Designing an antibody against an XRE-family helix-turn-helix domain

How does an antibody grip a surface rich in arginine, lysine, small polar side chains and exposed backbone? Such groups are comfortable in water, so a binder that covers them has to offer well-placed partners in return. That is the problem posed by this site on a Bacillaceae DNA-binding transcriptional regulator with an XRE-family helix-turn-helix domain.

The target sequence is: MKGFLVVGVESINRGDIMLKSNIGEIIKNSPYRRDYIEKHMEVSTNTLSNWCRGKTTPKAEDLFKLAKLLGKSVDELYEYTED

The starting antibody Fv, with its heavy and light variable domains, is: VH: EVQLVESGGGLVQPGGSLRLSCAASGFTLRNYYINWVRQAPGKGLEWVGEISSKIYDGTTHYAESVKGRFTISRDDSKNSLYLQMNSLKTEDTAVYYCARATYYSSAGGWIVTLGDPWGQGTTVTVSS VL: DIVMTQTPLSLSVTPGQPASISCKSSQSLTESDGSPTLNWVLQKPGQSPQRLIYEVSKRDSGVPDRFSGSGSGTDFTLKISRVEAEDVGVYYCMQYFGFATFGQGTKLEIK

Predicted structure:
Amino acid sequence: MKGFLVVGVESINRGDIMLKSNIGEIIKNSPYRRDYIEKHMEVSTNTLSNWCRGKTTPKAEDLFKLAKLLGKSVDELYEYTED
Amino acid sequence: EVQLVESGGGLVQPGGSLRLSCAASGFTLRNYYINWVRQAPGKGLEWVGEISSKIYDGTTHYAESVKGRFTISRDDSKNSLYLQMNSLKTEDTAVYYCARATYYSSAGGWIVTLGDPWGQGTTVTVSS
Amino acid sequence: DIVMTQTPLSLSVTPGQPASISCKSSQSLTESDGSPTLNWVLQKPGQSPQRLIYEVSKRDSGVPDRFSGSGSGTDFTLKISRVEAEDVGVYYCMQYFGFATFGQGTKLEIK
């Protein structure tokens, strides 16, 4: 009973995100293996996985670099949907 | 109030099966990554598995210790998550928690982090 | 999998004195694309886990400012500037950079 009152109440870290990553689908349909992309982008396996699974987003520089590698526009890498 | 409430725990013999439920209130469960975490008596927290949000197709991943025996599923109409546990072993004895991973804005972009909230837990005892 | 190693595994602290818990990851949790997903979780006796600190150093709502987190790369620290009786419990570091993994836990007791 006594303790911190943090469970499920007033979390300032909650975001309502309607941004879908298409990076995983695009890579799957590309000629590139993930390890090649990891090396090219100089990122760990977990970082690329997080981009593909929508757990993190690339910084702007990495986003454009990835788009160029994959032959896509930045707008193709992400889909923004409201509610 | 944002809550996760686990249920379905109980006593079961080795080799048996049990299905745990995790009911969400105050938020739409399918929009989030949800994880199962367990704690054996007197032991630390051990990750069991996760299910992705619906927009990432509800893809599941499991710890090696439970892979092939445990299955996570989601019922959107009941705003609930399930852990189907088959071929139970005595080492599966634990309190089982579900935990929500949430997104938030940070200075560099979106961050996903686990534990907002944790559920209260449900106890599974695997014993002859 | 990313292995999280905590030290010490047990602490016995006089009320009002500081405490410090170290957490070391088997690989860097910091990348060019964002902040590390390193959390501290407290489990008070008889209770479920509750998140204390997220993103290395950010306190969850309601967490007193005597709790502070720091670190980067593979090395992280939780500090309690003045331990209170209600701080007893087991503290876990946890990463969500990969699939979630936890440290072994540090049991904090009052002496």

All structures and effects described here are computed predictions, assessed where the proteins meet, and none is measured. Residues are numbered sequentially along each chain, and the antibody's are marked heavy or light. Each design is compared with the parent sequence, meaning the best one so far.

Is this binder improved by light p.Ser61Tyr? It appears not; predicted binding is about the same. The serine, in CDR-L2, has no lasting contact with the target, and the tyrosine only grazes target Met1 and Val6. A larger side chain probably adds little so far out on the rim. The parent sequence stays.

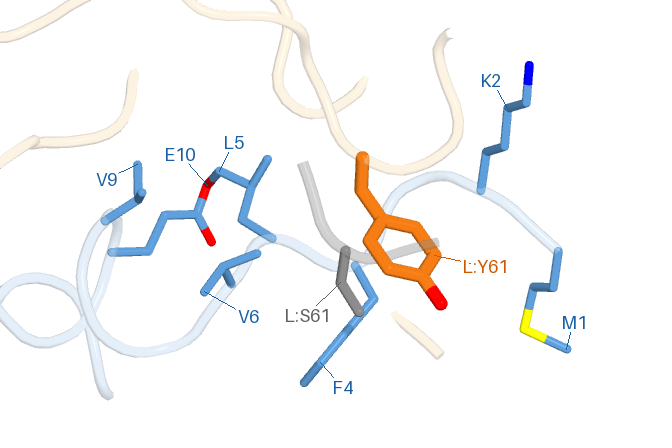
Light p.Ser61Tyr, with the old side chain in gray, the new one in orange and target residues, including Met1 and Val6, in blue. These views use one predicted model apiece and draw its polar contacts as dashes; the text goes by what most predictions agree on, which may be fewer bonds.

Heavy p.Asp116Glu: keep or toss, binding-wise? Either, since modelled binding hardly moves, and the parent sequence stands. The CDR-H3 aspartate brushes target Asn13 and Arg14, while the longer glutamate carries the same charge but finds no regular partner.

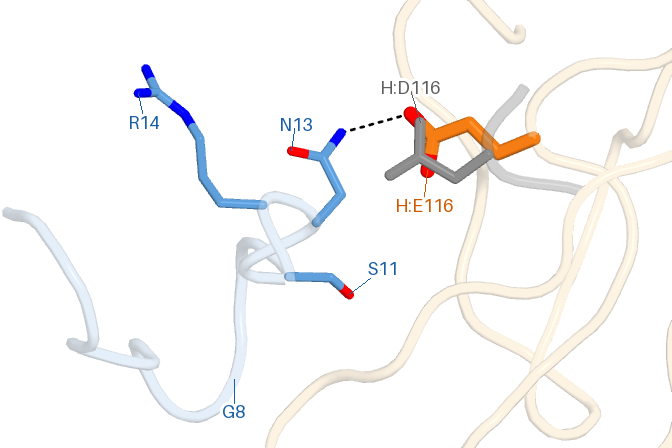
Heavy p.Asp116Glu, with target Ser11, Asn13 and Arg14.

Consider heavy p.Tyr33Trp. Does it raise, lower, or preserve binding to the target? It lowers it, by prediction, and is dropped. The CDR-H1 tyrosine hydrogen-bonds to the backbone of target Arg53 and lies against that residue and Lys55. Tryptophan is bulkier and lacks the hydroxyl, which may explain the loss, but this design cannot be placed reliably enough to read its contacts.

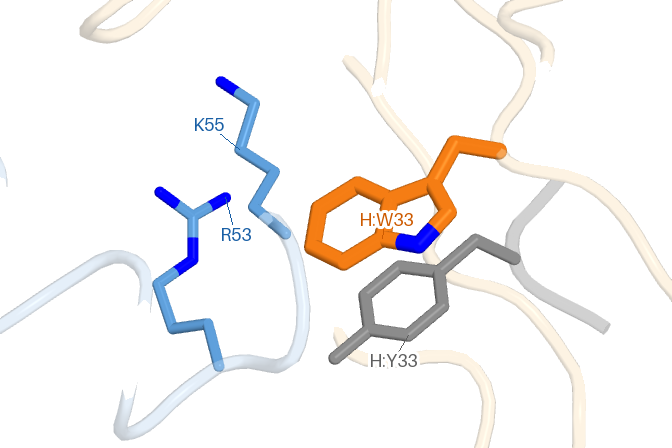
Heavy p.Tyr33Trp, with target Arg53 and Lys55.

How would you describe the impact of heavy p.Glu50Trp on binding? Strongly negative, the prediction says, so glutamate stays. This CDR-H2 residue forms a salt bridge with target Arg53, which a large neutral ring cannot do. The new complex is too uncertain to interpret, so lost charge and crowding both remain possible causes.

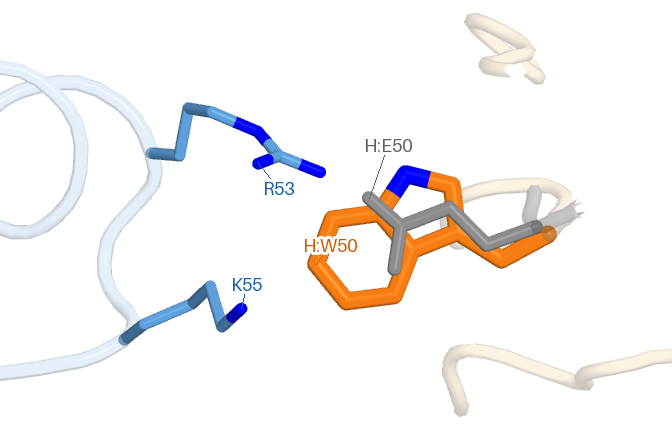
Heavy p.Glu50Trp laid onto the parent's pose, with target Arg53 and Lys55.

Is this binder improved by heavy p.Tyr104Glu? It appears so; predicted binding improves, and this becomes the parent sequence. The CDR-H3 tyrosine only skims target Asn13, and the glutamate has no settled contact. The antibody shifts, however: heavy Ile111 meets target Thr56, and light Glu31 trades a hydrogen bond to target Ser44 for one to Thr56. The benefit may come from this reseating, or from adding negative charge near a basic surface.

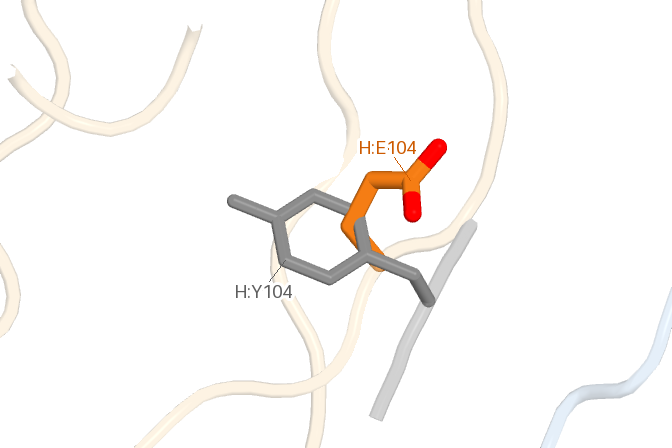
Heavy p.Tyr104Glu, with the old binder laid onto the new pose and no target residue near enough to draw.

Heavy p.Ser105Arg: keep or toss, binding-wise? Toss; computed binding worsens. Neither residue at this CDR-H3 position holds on to the target. The pose moves and light Glu31 loses its hydrogen bond and packing with target Thr56, so the harm is probably indirect.

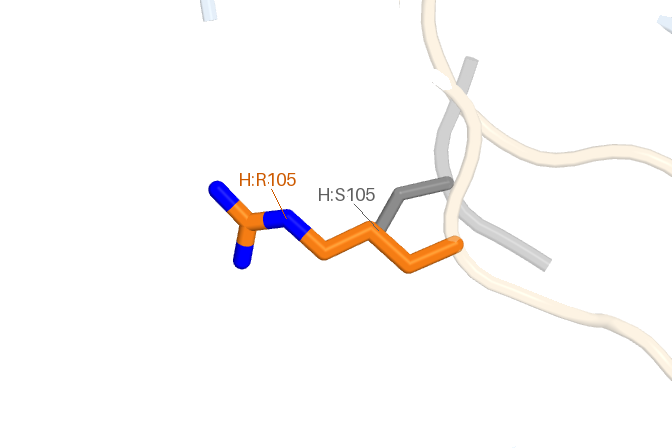
Heavy p.Ser105Arg, with no target residue near enough to draw.

Consider heavy p.Val112Leu. Does it raise, lower, or preserve binding? It raises it in the model, and leucine joins the parent sequence. Both residues at this CDR-H3 position rest against target Lys55 and bond to it backbone to backbone. With the longer leucine the pose adjusts, and heavy Tyr103 gains a hydrogen bond to the backbone of target Gly54, suggesting a better fit for the loop as a whole.

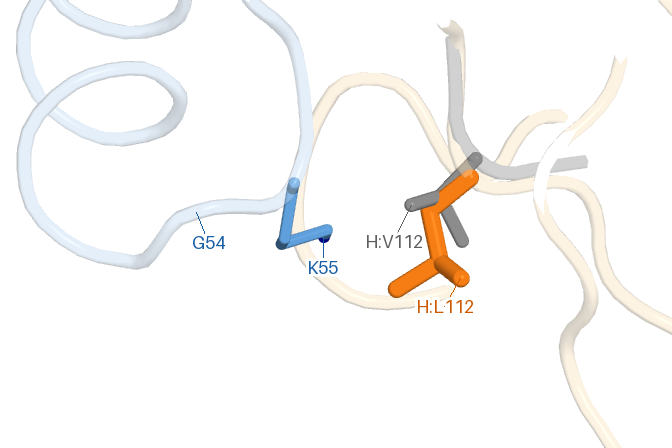
Heavy p.Val112Leu, with target Gly54 and Lys55.

How would you describe the impact of heavy p.Ile55Val on predicted binding? Negligible, most likely, and it is not carried forward. The CDR-H2 isoleucine touches target Met18 and Lys20, whereas the shorter valine reaches only Lys20. The methionine contact seems to be worth little.

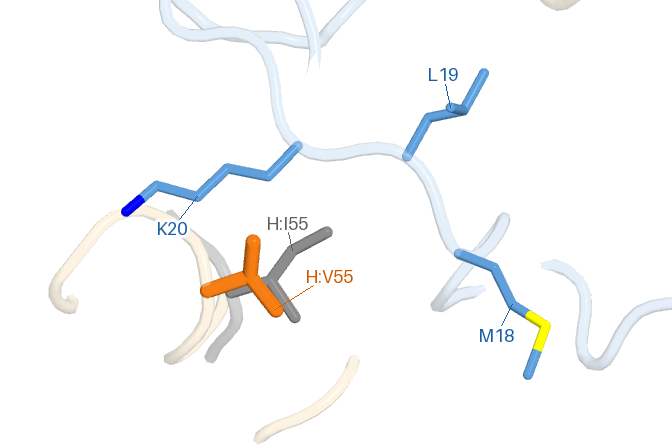
Heavy p.Ile55Val, with target Met18, Leu19 and Lys20.

Is this binder improved by light p.Ser32Glu? It appears not; predicted binding worsens sharply, and serine stays. In CDR-L1 it sits lightly against target Val43, Thr47, Trp51, Lys59 and Asp62, while glutamate merely grazes target Glu42. The antibody moves, and neighbouring light Glu31 loses its hydrogen bonds to target Thr47 and Asn50. A long acid may be both too large and too negative for this spot.

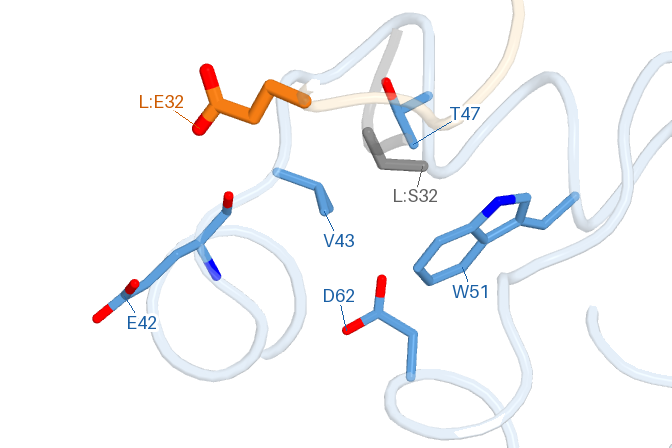
Light p.Ser32Glu, with target Glu42, Val43, Thr47, Trp51 and Asp62.

Light p.Phe97Asp: keep or toss, binding-wise? Toss; modelled binding is far worse. The CDR-L3 phenylalanine leans on target Asn46, and its backbone bonds to target Asn50. Aspartate hydrogen-bonds with both, but the pose shifts, breaking the bonds from light Glu31 to target Asn50 and Thr56 and the backbone pairing of heavy Trp110 with target Thr57. New polar contacts apparently do not make up for the ring and the arrangement it supports.

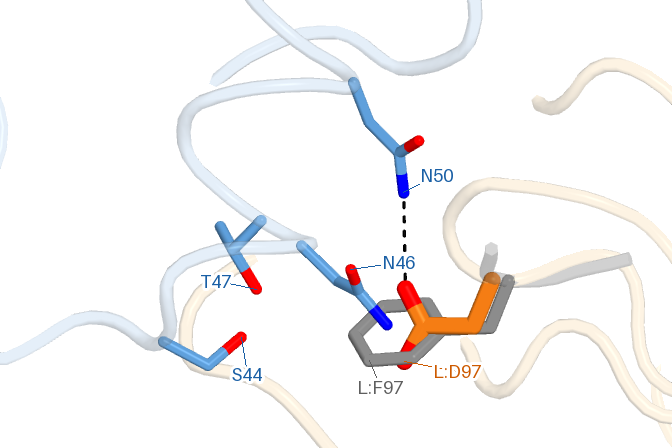
Light p.Phe97Asp, with target Ser44, Asn46, Thr47 and Asn50.

Consider heavy p.Ser105Arg on the current parent sequence. Does it raise, lower, or preserve binding? It raises predicted binding, and is carried forward. Like serine, the arginine has no lasting target contact, but nearby heavy Thr102 now hydrogen-bonds to target Arg14, and heavy Tyr103 lies against Arg14 and pairs with its backbone. The parent in which this mutation did harm differs only in having valine at heavy position 112, so the leucine seems to change how the loop responds.

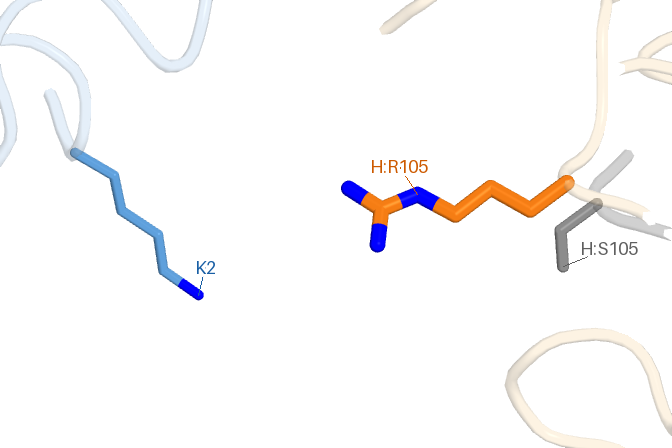
Heavy p.Ser105Arg, with target Lys2.

How would you describe the impact of light p.Phe97His on binding? Very negative, as computed, so it is discarded. Histidine keeps phenylalanine's contacts with target Asn46 and Asn50, and these therefore do not explain the drop. Farther away, heavy Tyr33 leaves target Lys55, heavy Trp110 leaves target Ile17, and heavy Thr102 loses its bond to target Arg14.

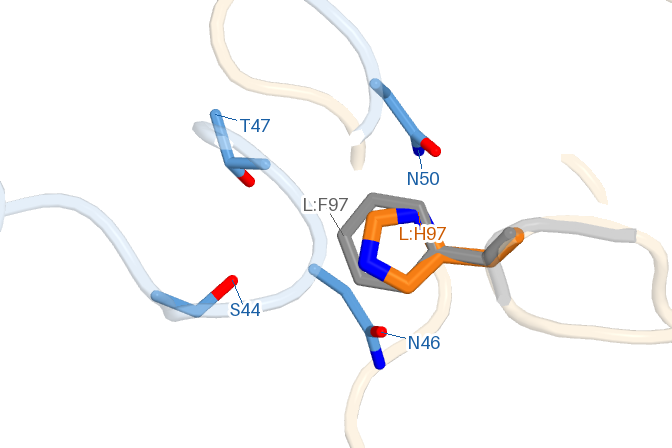
Light p.Phe97His, with target Ser44, Asn46, Thr47 and Asn50.

Is this binder improved by light p.Glu31Thr? It appears not; expected binding falls steeply, and the parent sequence stands. The CDR-L1 glutamate hydrogen-bonds to target Thr47, Asn50 and Thr56. Threonine, in a shifted pose, only just reaches Thr56. A short neutral side chain presumably cannot span this cluster of hydrogen-bond donors.

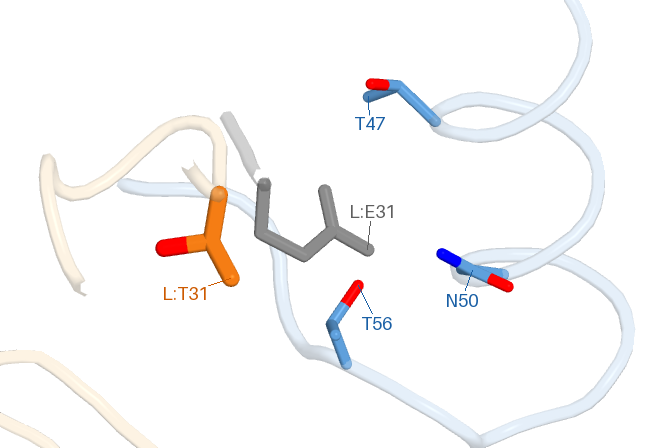
Light p.Glu31Thr, with target Thr47, Asn50 and Thr56.

Heavy p.Tyr103Arg: keep or toss, binding-wise? Toss; predicted binding worsens. The CDR-H3 tyrosine lies across target Arg14, Gly15 and Ile17 and bonds to the backbone of Gly54. Arginine keeps the Arg14 contacts and adds a salt bridge to target Asp16, but gives up the rest, while heavy Trp110 loses contacts with target Ile17 and Thr57. The charge pair seems not to repay those losses.

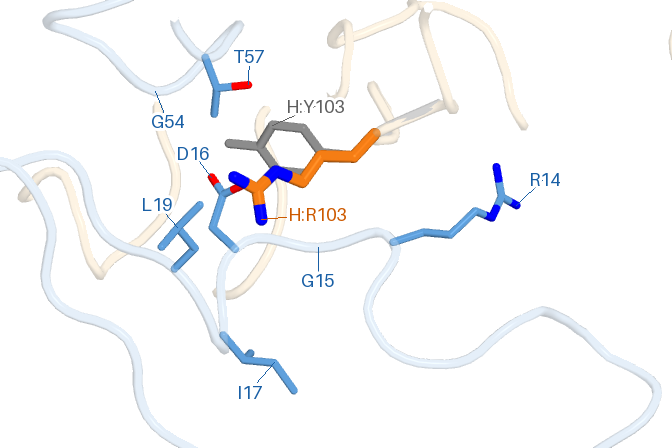
Heavy p.Tyr103Arg, with target Arg14, Gly15, Asp16, Ile17 and Gly54.

Consider light p.Glu31Asp. Does it raise, lower, or preserve binding? It lowers it greatly in the model, so glutamate is retained. Aspartate bonds to target Ser44 and Thr47 but misses Asn50 and Thr56, and the altered pose brings light Asp33 close to the like-charged target Asp62. Together with the threonine design, this suggests that reach matters and charge alone is not enough.

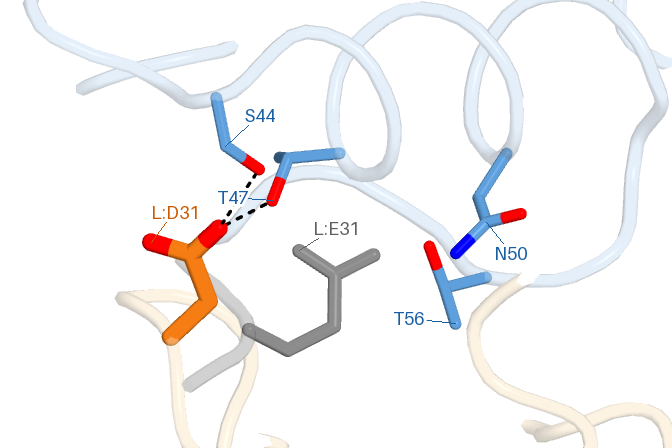
Light p.Glu31Asp, with target Ser44, Thr47, Asn50 and Thr56.

How would you describe the impact of light p.Phe97Ile on predicted binding? Strongly negative, most likely, and phenylalanine stays. Isoleucine preserves the backbone bond to target Asn50 but no longer rests on target Asn46. Since an acid, a polar ring and a branched hydrocarbon all fare badly, the position probably needs a side chain that is both flat and nonpolar.

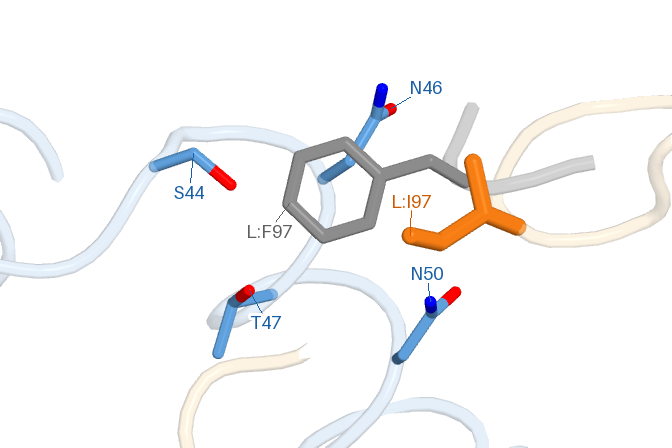
Light p.Phe97Ile, with target Ser44, Asn46, Thr47 and Asn50.

Is this binder improved by heavy p.Glu50Gln? It appears not; computed binding is far worse, and the mutation is dropped. Glutamine has nearly the shape of glutamate but no charge, and the salt bridge to target Arg53 disappears with nothing in its place. Added bulk cannot be blamed here, so the lost charge probably matters in the tryptophan design too.

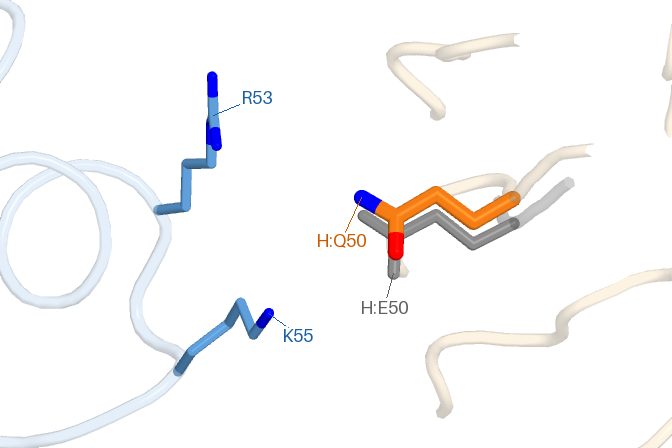
Heavy p.Glu50Gln, with target Arg53 and Lys55.

The best design overall carries heavy p.Tyr104Glu/p.Ser105Arg/p.Val112Leu with an unchanged light chain. It is predicted to bind far better than the start, and its interface is modelled with confidence.

Its sequence is: VH: EVQLVESGGGLVQPGGSLRLSCAASGFTLRNYYINWVRQAPGKGLEWVGEISSKIYDGTTHYAESVKGRFTISRDDSKNSLYLQMNSLKTEDTAVYYCARATYERSAGGWILTLGDPWGQGTTVTVSS VL: DIVMTQTPLSLSVTPGQPASISCKSSQSLTESDGSPTLNWVLQKPGQSPQRLIYEVSKRDSGVPDRFSGSGSGTDFTLKISRVEAEDVGVYYCMQYFGFATFGQGTKLEIK

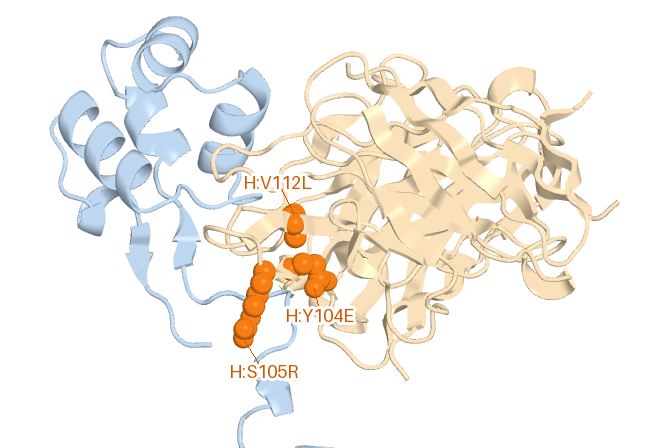
The final complex, with the target in pale blue, the binder in pale orange and the mutated side chains as orange spheres.

What does this target want from a binder? The predictions favor precisely placed acids: heavy Glu50 to pair with target Arg53, and light Glu31, at its full length, to reach target Thr47, Asn50 and Thr56. In the final model, heavy Glu104 and Asp116 also form salt bridges with target Arg14, perhaps offsetting the nearby positive charges of heavy Arg100 and light Arg51.

They also favor particular rings: light Phe97 against target Asn46, and heavy Tyr33 and Tyr103, which combine packing with hydrogen bonds to the target's backbone. Heavy Tyr56, heavy Trp110 and light Tyr96 line the interface too, though no mutation tests them. In CDR-H3, heavy Leu112 is preferred beside target Lys55, and heavy Arg105 helps only in the design that has this leucine.

The predictions argue against neutralizing heavy Glu50, shortening light Glu31, putting a long acid in place of light Ser32, or exchanging the tested rings, even for a similar ring or a new salt bridge.